A single loop histidine, set among otherwise helical residues, marked the site where an antibody Fv was modelled against a DUF2470 domain-containing protein from Prochlorococcus. All structures and binding changes described here were computed, not measured.

Target sequence: MKEEELNSEVCDRICKHMNEDHQDAINQYALHYGKITEFKNVIMKTLNSEYLELETDKELIQINFDHTLKDSEDAHKTLIHMLKTISKQC

Starting Fv: VH: QVQLVQSGAEVKKPGSSVKVSCKASGGIFSYLAISWVRQAPGQGLEWMGGIDLYFEIVNYAQKFQGRVTITADESTSTAYMELSSLRSEDTAVYYCARMRNTRMGYYLDVWGKGTTVTVSS VL: QSVLTQPPSVSAAPGQKVTISCSGSSSNIGLYGVSWYQQLPGTAPKLLIYDSNKRASGIPDRFSGSKSGTSATLGITGLQTGDEADYYCGTRDSSLNQLMVFGGGTKLTVL

Computed backbone of the complex, before any changes:
Amino acid sequence: MKEEELNSEVCDRICKHMNEDHQDAINQYALHYGKITEFKNVIMKTLNSEYLELETDKELIQINFDHTLKDSEDAHKTLIHMLKTISKQC
Amino acid sequence: QVQLVQSGAEVKKPGSSVKVSCKASGGIFSYLAISWVRQAPGQGLEWMGGIDLYFEIVNYAQKFQGRVTITADESTSTAYMELSSLRSEDTAVYYCARMRNTRMGYYLDVWGKGTTVTVSS
Amino acid sequence: QSVLTQPPSVSAAPGQKVTISCSGSSSNIGLYGVSWYQQLPGTAPKLLIYDSNKRASGIPDRFSGSKSGTSATLGITGLQTGDEADYYCGTRDSSLNQLMVFGGGTKLTVL
Repeated sequence: MKEEELNSEVCDRICKHMNEDHQDAINQYALHYGKITEFKNVIMKTLNSEYLELETDKELIQINFDHTLKDSEDAHKTLIHMLKTISKQC
Repeated sequence: QVQLVQSGAEVKKPGSSVKVSCKASGGIFSYLAISWVRQAPGQGLEWMGGIDLYFEIVNYAQKFQGRVTITADESTSTAYMELSSLRSEDTAVYYCARMRNTRMGYYLDVWGKGTTVTVSS
Repeated sequence: QSVLTQPPSVSAAPGQKVTISCSGSSSNIGLYGVSWYQQLPGTAPKLLIYDSNKRASGIPDRFSGSKSGTSATLGITGLQTGDEADYYCGTRDSSLNQLMVFGGGTKLTVL
């Protein structure tokens, strides 16, 4: 993956990709990290170096990263790690 | 515009393995998810499994668990499906397709032209 | 046999309307959206409908999809001889833990 600074354009591109192609992952983030049990839809509204935000039909959820994201490659690796952590806890 | 180009036809003997390639172009390869679907002569479509390149996750249909291996090579923008312990019933056209994911589920919006695999003794 | 049941064949004259059903269960169509695929003779399948009722890019509005309960329907109006093909429904199935399962297919003949 190409390293890019996490400016608004890069962060919007990451959110767009997640919303278009990774709804299962977004749902799992909401269930596991957001601690919500029922919702009809969820989108990734915001991503920055400190947190991501999920907007559901019921509420807005902020999920803090366990570190400050360095760049877009770090964002990608962090999103992968977050999802695989969920899989390990099954 | 994502395009998927598959490797050519294969003739194999029972008990051997086949590895079909699917080269992607027109997008960011590491953002793709690729499914493999087969169709025996005169039969319907059968989902075999898929790979999510962004999250590095592979899923297999239960019927093929243990015989199918799905991989990818980012440096060549190519996904692979390998089917082992071939039998005559594995004679089919093998398709790769891009898999999309919405809150409703999955669908296959871009398809390769297929690779004919013939298993005969 | 598939967990999604389609009629083996349907037919109608040019200009008429046809529907193709896809019957599933609470573990698939009851939970997830349905996609529909057209396979013209000798070609790869092509996506027509996704998320039960959304047309793929470039698909004319005479193709439509719907779902109700555990069943889905593909509708085709203004039938043309070029619509003669095999049609497949597809969806996710939670009981099989499979991201995609297909119906057995329906052969459409335009008489």

Heavy- and light-chain residues carry the prefixes H: and L:, while target residues, such as that histidine, H22, carry none. Numbering is sequential along each chain. Each candidate was built from and compared with the running best, initially the starting Fv.

## Candidate 1

H:Y54->S/H:F55->Y/L:R92->Y replaced CDR-H2 rings that lay against H17, M18, H22 and H76 (H:Y54) and M18, H22, A25, L79, I80 and L83 (H:F55), plus a CDR-L3 salt bridge to D24. The combination was predicted to be strongly deleterious. No reliable pose emerged; removing one ring and adding a hydroxyl to the other may have spoiled the nonpolar packing.

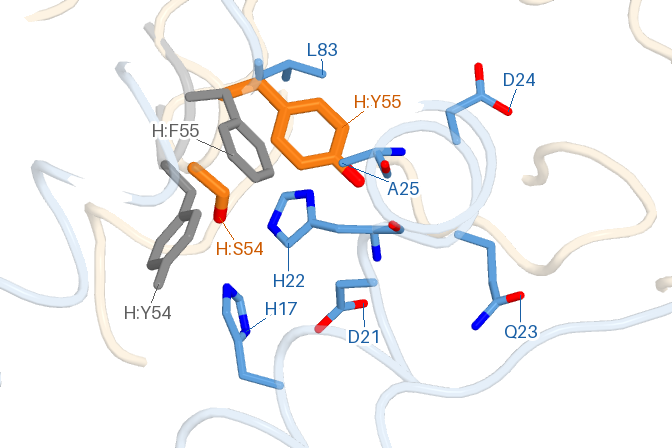
H:F55->Y/H:Y54->S laid onto the earlier pose near H17, H22, A25 and L83, with old side chains gray, new ones orange and target residues blue. Dashes in these pictures mark polar contacts in a single prediction; some don't hold up in repeat predictions, and the text doesn't count them.

## Candidate 2

In CDR-H3, H:R100->L/H:T102->L altered an arginine paired with D21 and a threonine that grazed Q23. This was expected to hurt. The complex could not be placed with confidence, possibly because leucine cannot balance the charge of D21.

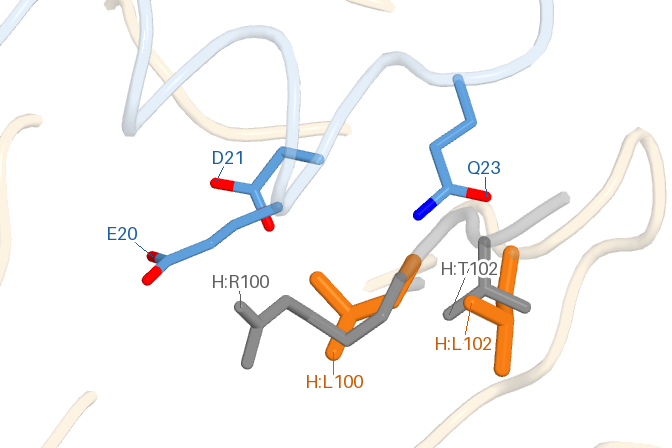
H:R100->L/H:T102->L with target E20, D21 and Q23.

## Candidate 3

H:Y54->F/H:N101->Q removed the hydroxyl from the ring beside H17 and M18 and lengthened a CDR-H3 amide that hydrogen-bonded to the Q23 and D24 backbone. Predicted to be beneficial, it became the running best. H:F54 kept its backbone hydrogen bond to H76 and added M1 and L79, while H:Q101 hydrogen-bonded to D24 and, through its backbone, D21. Either a less polar ring or a longer reach could explain the gain.

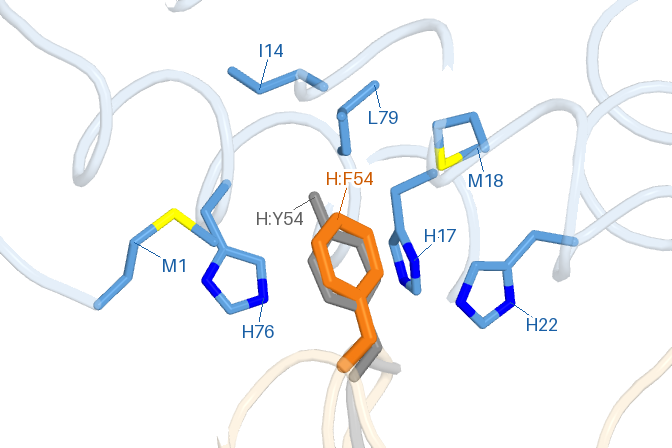
H:Y54->F among target M1, H17, M18, H22, H76 and L79.

## Candidate 4

H:D52->Y/H:I57->V changed CDR-H2 residues that, in the running best, only brushed H22 and L83, respectively. The pair was expected to hurt badly. The pose was uncertain, although tyrosine may have crowded H22.

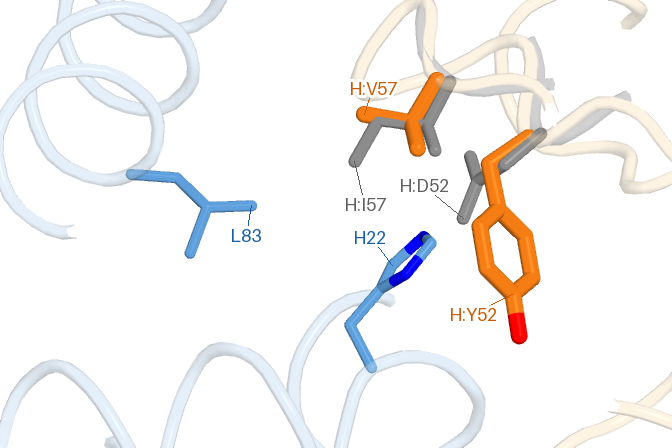
H:D52->Y/H:I57->V with target H22 and L83.

## Candidate 5

H:D52->G/L:R92->K removed the aspartate skimming H22 and shortened the basic partner of D24. The effect was predicted to be neutral, and the running best stayed. Neither new residue held a steady target contact, suggesting that both original interactions were dispensable here.

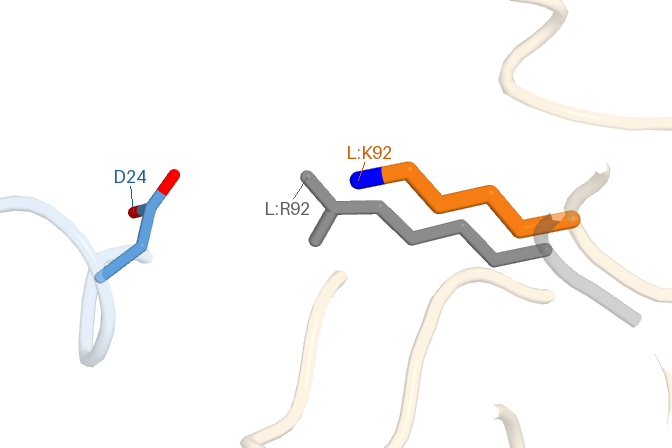
L:R92->K with target D24.

## Candidate 6

H:A33->M/H:F54->W/H:M104->N enlarged the ring lying against H17, M18, H22 and H76 and changed CDR-H1 and CDR-H3 residues that lacked steady contacts. The set was predicted to be strongly beneficial and was carried forward. H:W54 gained I14 but lost L79, H:M33 lightly touched D21 and H22, and H:N104 remained uninvolved. H:Q101 added a hydrogen bond to the D24 backbone. The broader indole may have filled the site better, though its contribution was not isolated.

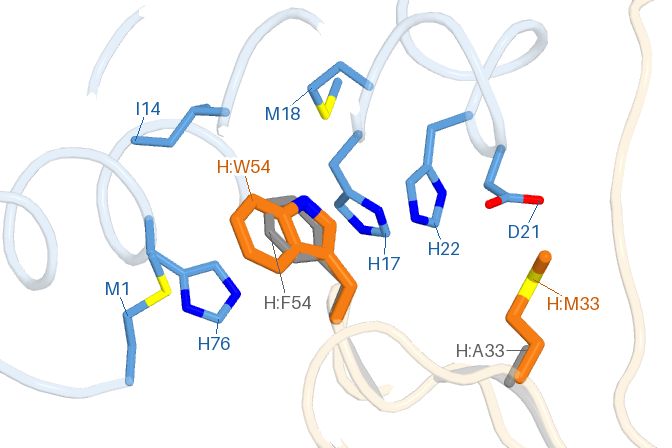
H:F54->W/H:A33->M with target I14, H17, M18, D21, H22 and H76.

## Candidate 7

Within CDR-H3, H:M99->L/H:R103->G replaced a methionine without steady contacts and an arginine that rested on Q23 and hydrogen-bonded to N41. This was expected to help, and it became the running best. H:L99 stayed clear of the target, H:G103 only grazed Q23 and D24, and H:Q101 now lay against Q23. Glycine perhaps let the loop settle, outweighing the lost bond.

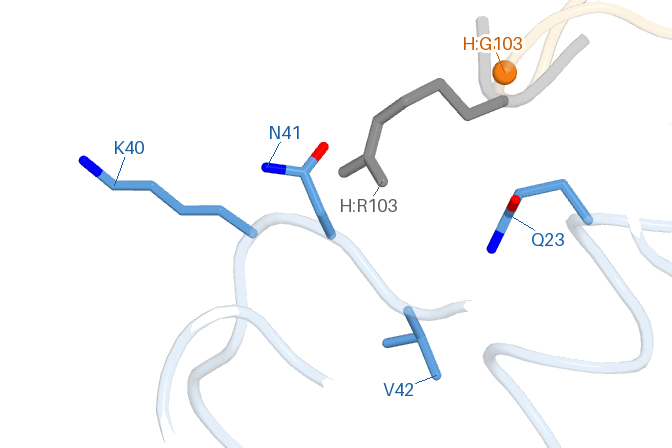
H:R103->G with target Q23, K40, N41 and V42.

## Candidate 8

H:Y31->D/H:G105->N/L:L31->A exchanged a CDR-H1 tyrosine that touched H17 and hydrogen-bonded to R13, along with CDR-H3 and CDR-L1 residues lacking steady contacts. The substitutions were predicted to be beneficial and were kept. H:D31 retained only H17, and the other new residues remained off the target. Elsewhere, H:N104 hydrogen-bonded to N27, H:Y106 settled against D24, H:W54 traded M1 and I14 for L79, and H:Q101 left H22. The benefit therefore seemed indirect.

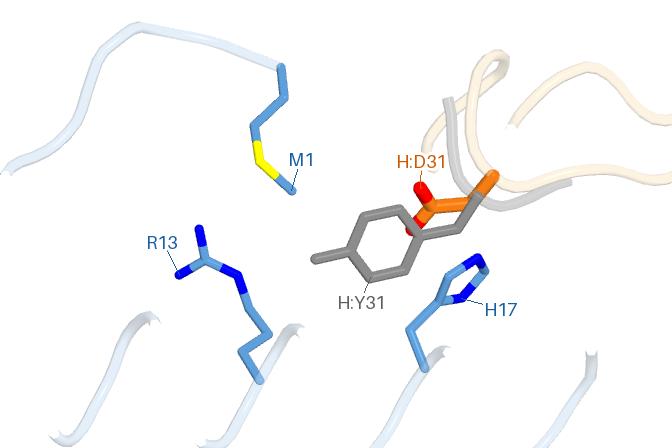
H:Y31->D with target M1, R13 and H17.

## Candidate 9

H:W54->Q/H:F55->H/H:Q101->L put polar residues in place of the rings flanking M18 and H22, and a nonpolar one in place of the glutamine bonded to D21, Q23 and D24. The prediction was strongly deleterious. No dependable pose was found, plausibly because the side chains now mismatched both the nonpolar and acidic surfaces.

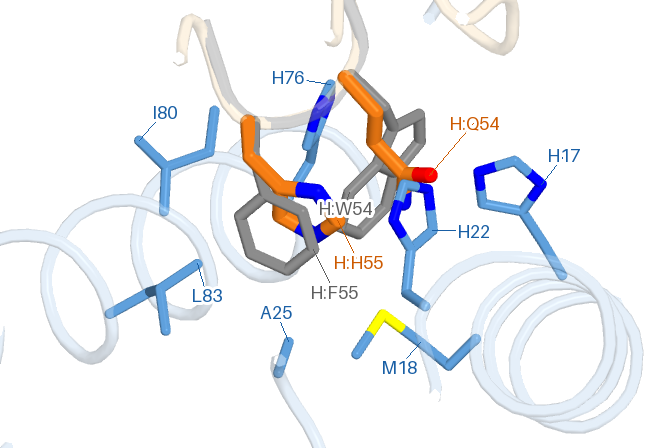
H:F55->H/H:W54->Q laid onto the earlier pose near M18, H22, H76, I80 and L83.

## Candidate 10

H:T102->I/H:Y106->F removed CDR-H3 hydroxyls from a threonine near E20 and a tyrosine hydrogen-bonded to D24. The change was predicted to be neutral and was not retained. H:I102 made no steady contact, H:F106 merely brushed D24, and H:N104 lost its bond to N27. These hydrogen bonds apparently contributed little.

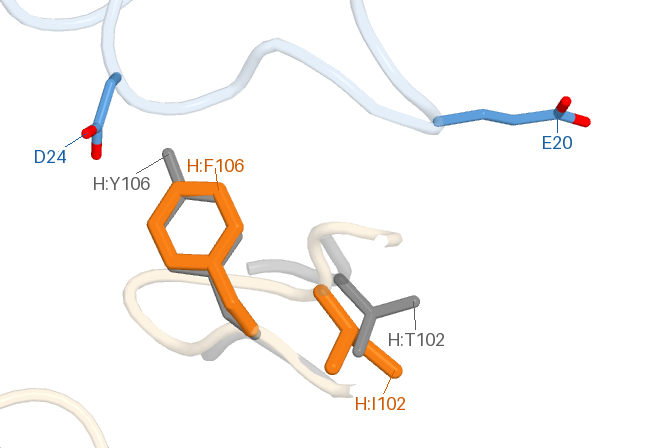
H:Y106->F/H:T102->I with target E20 and D24.

## Candidate 11

H:W54->S/H:Q101->V shrank the indole spanning H17, M18, H22, H76 and L79 and the amide bonded to D21, Q23 and D24. It was expected to hurt severely. The pose shifted: H:S54 only grazed H22, and H:V101 met Q23 and D24 without hydrogen bonds. Contacts with H17, D21 and K84 were lost elsewhere, suggesting that one or both original residues had positioned the Fv.

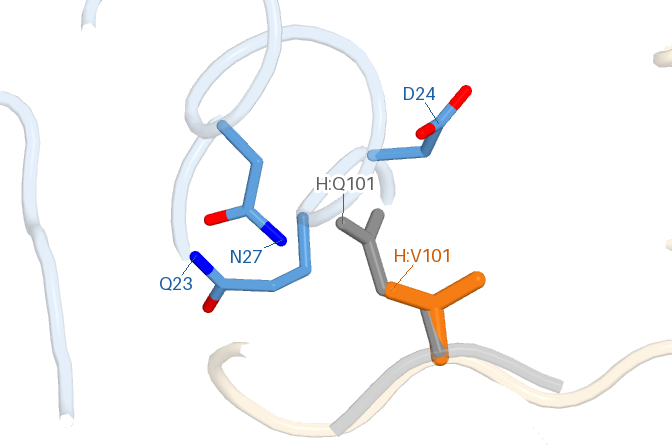
H:Q101->V with target Q23, D24 and N27, the old binder laid onto the new pose.

## Candidate 12

H:W54->Y/H:G103->K restored the starting ring against H17, M18, H22 and H76 and put a long basic residue where glycine had skimmed Q23. The result was predicted to be strongly deleterious. H:Y54 kept those contacts but ceded L79 to H:F55, H:K103 hydrogen-bonded to N41, and H:N104 released N27. A smaller, more polar ring and a constrained loop were both plausible causes, consistent with candidates 3, 6 and 7.

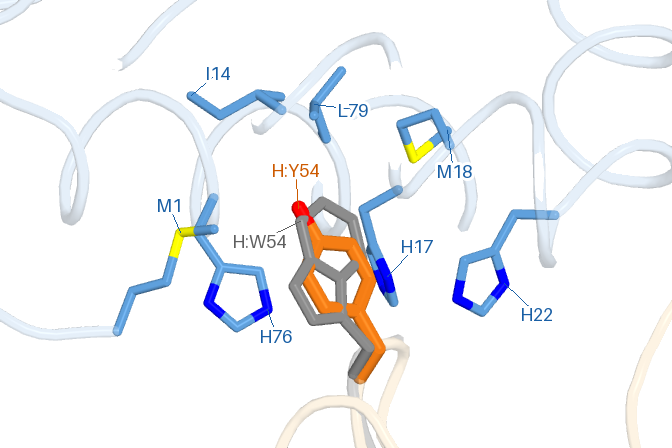
H:W54->Y among target H17, M18, H22, H76 and L79.

## Candidate 13

H:F55->V/H:Q101->L/H:N104->Y replaced the ring contacting M18, H22, A25, I80 and L83, the glutamine bonded to D21, Q23 and D24, and the asparagine bonded to N27. Together they were expected to hurt greatly. The pose was unresolved; valine may have underfilled the nonpolar patch, and leucine had no amide to offer D24.

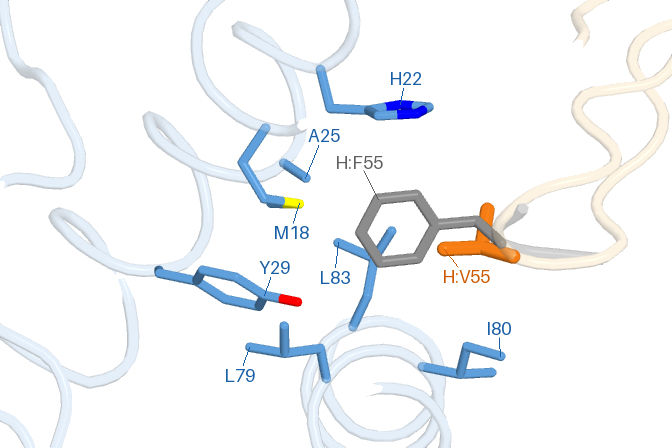
H:F55->V laid onto the earlier pose near M18, H22, A25, I80 and L83.

## Candidate 14

H:D31->T/H:D52->S/H:F55->A changed aspartates touching H17 and, faintly, H22, and cut the ring against M18, I80 and L83 to a methyl group. This was predicted to be highly deleterious. No credible pose resulted. Because H:52 had tolerated glycine, the missing ring was a likelier cause than the serine.

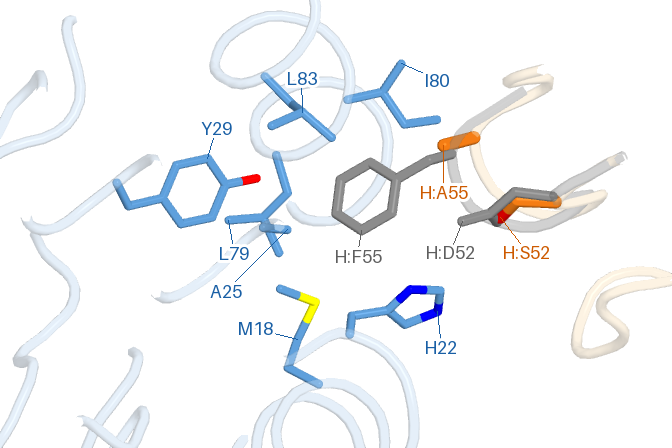
H:F55->A/H:D52->S laid onto the earlier pose near M18, H22, I80 and L83.

## Candidate 15

H:E56->I/H:N104->H/L:R92->Y altered a CDR-H2 glutamate lying on I80, the asparagine bonded to N27 and the arginine paired with D24. A strongly deleterious effect was predicted. H:I56 kept the backbone hydrogen bond to K84 but lost I80, H:H104 only brushed K40, and L:Y92 made no steady contact. H:R100 and H:T102 gained interactions with E20, while H:Y106 stopped packing against D24. The contacts did not clearly explain so large a loss, since the N27 bond and the D24 salt bridge had each been lost in neutral candidates.

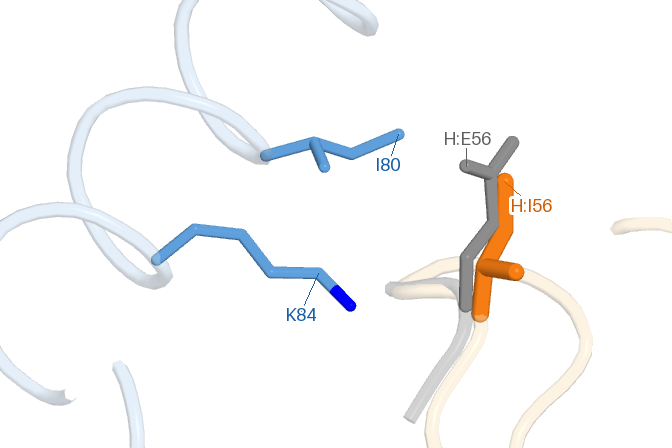
H:E56->I with target I80 and K84.

## What the predictions favored

Candidate 8 was the best overall, with a confidently modelled interface and predicted binding far better than the starting Fv. It carried H:Y31->D/H:A33->M/H:Y54->W/H:M99->L/H:N101->Q/H:R103->G/H:M104->N/H:G105->N/L:L31->A.

Final Fv: VH: QVQLVQSGAEVKKPGSSVKVSCKASGGIFSDLMISWVRQAPGQGLEWMGGIDLWFEIVNYAQKFQGRVTITADESTSTAYMELSSLRSEDTAVYYCARLRQTGNNYYLDVWGKGTTVTVSS VL: QSVLTQPPSVSAAPGQKVTISCSGSSSNIGAYGVSWYQQLPGTAPKLLIYDSNKRASGIPDRFSGSKSGTSATLGITGLQTGDEADYYCGTRDSSLNQLMVFGGGTKLTVL

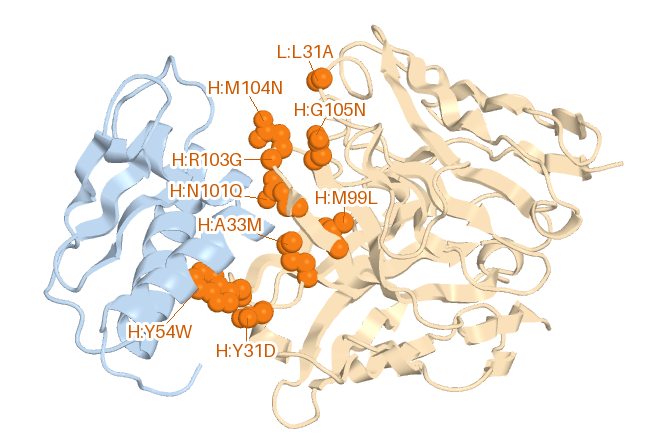
The whole final complex, with the target pale blue, the binder pale orange and side chains that differ from the start as orange spheres.

Substitutions always came in groups, so individual preferences remained inferences. The predictions favored large, mostly nonpolar rings around H22: tryptophan at H:54 against H17, M18, H76 and L79, and phenylalanine at H:55 against M18, A25, I80 and L83. The acidic stretch favored polar partners, with arginine at H:100 for D21 and glutamine at H:101 for D24 and the adjacent backbone, supported by glycine at H:103. The D24 contacts of H:Y106 and L:R92 appeared individually less important. The predictions argued against small or polar residues at H:54 and H:55, aliphatic ones at H:100 and H:101, bulk at H:52, and long basic side chains at H:103.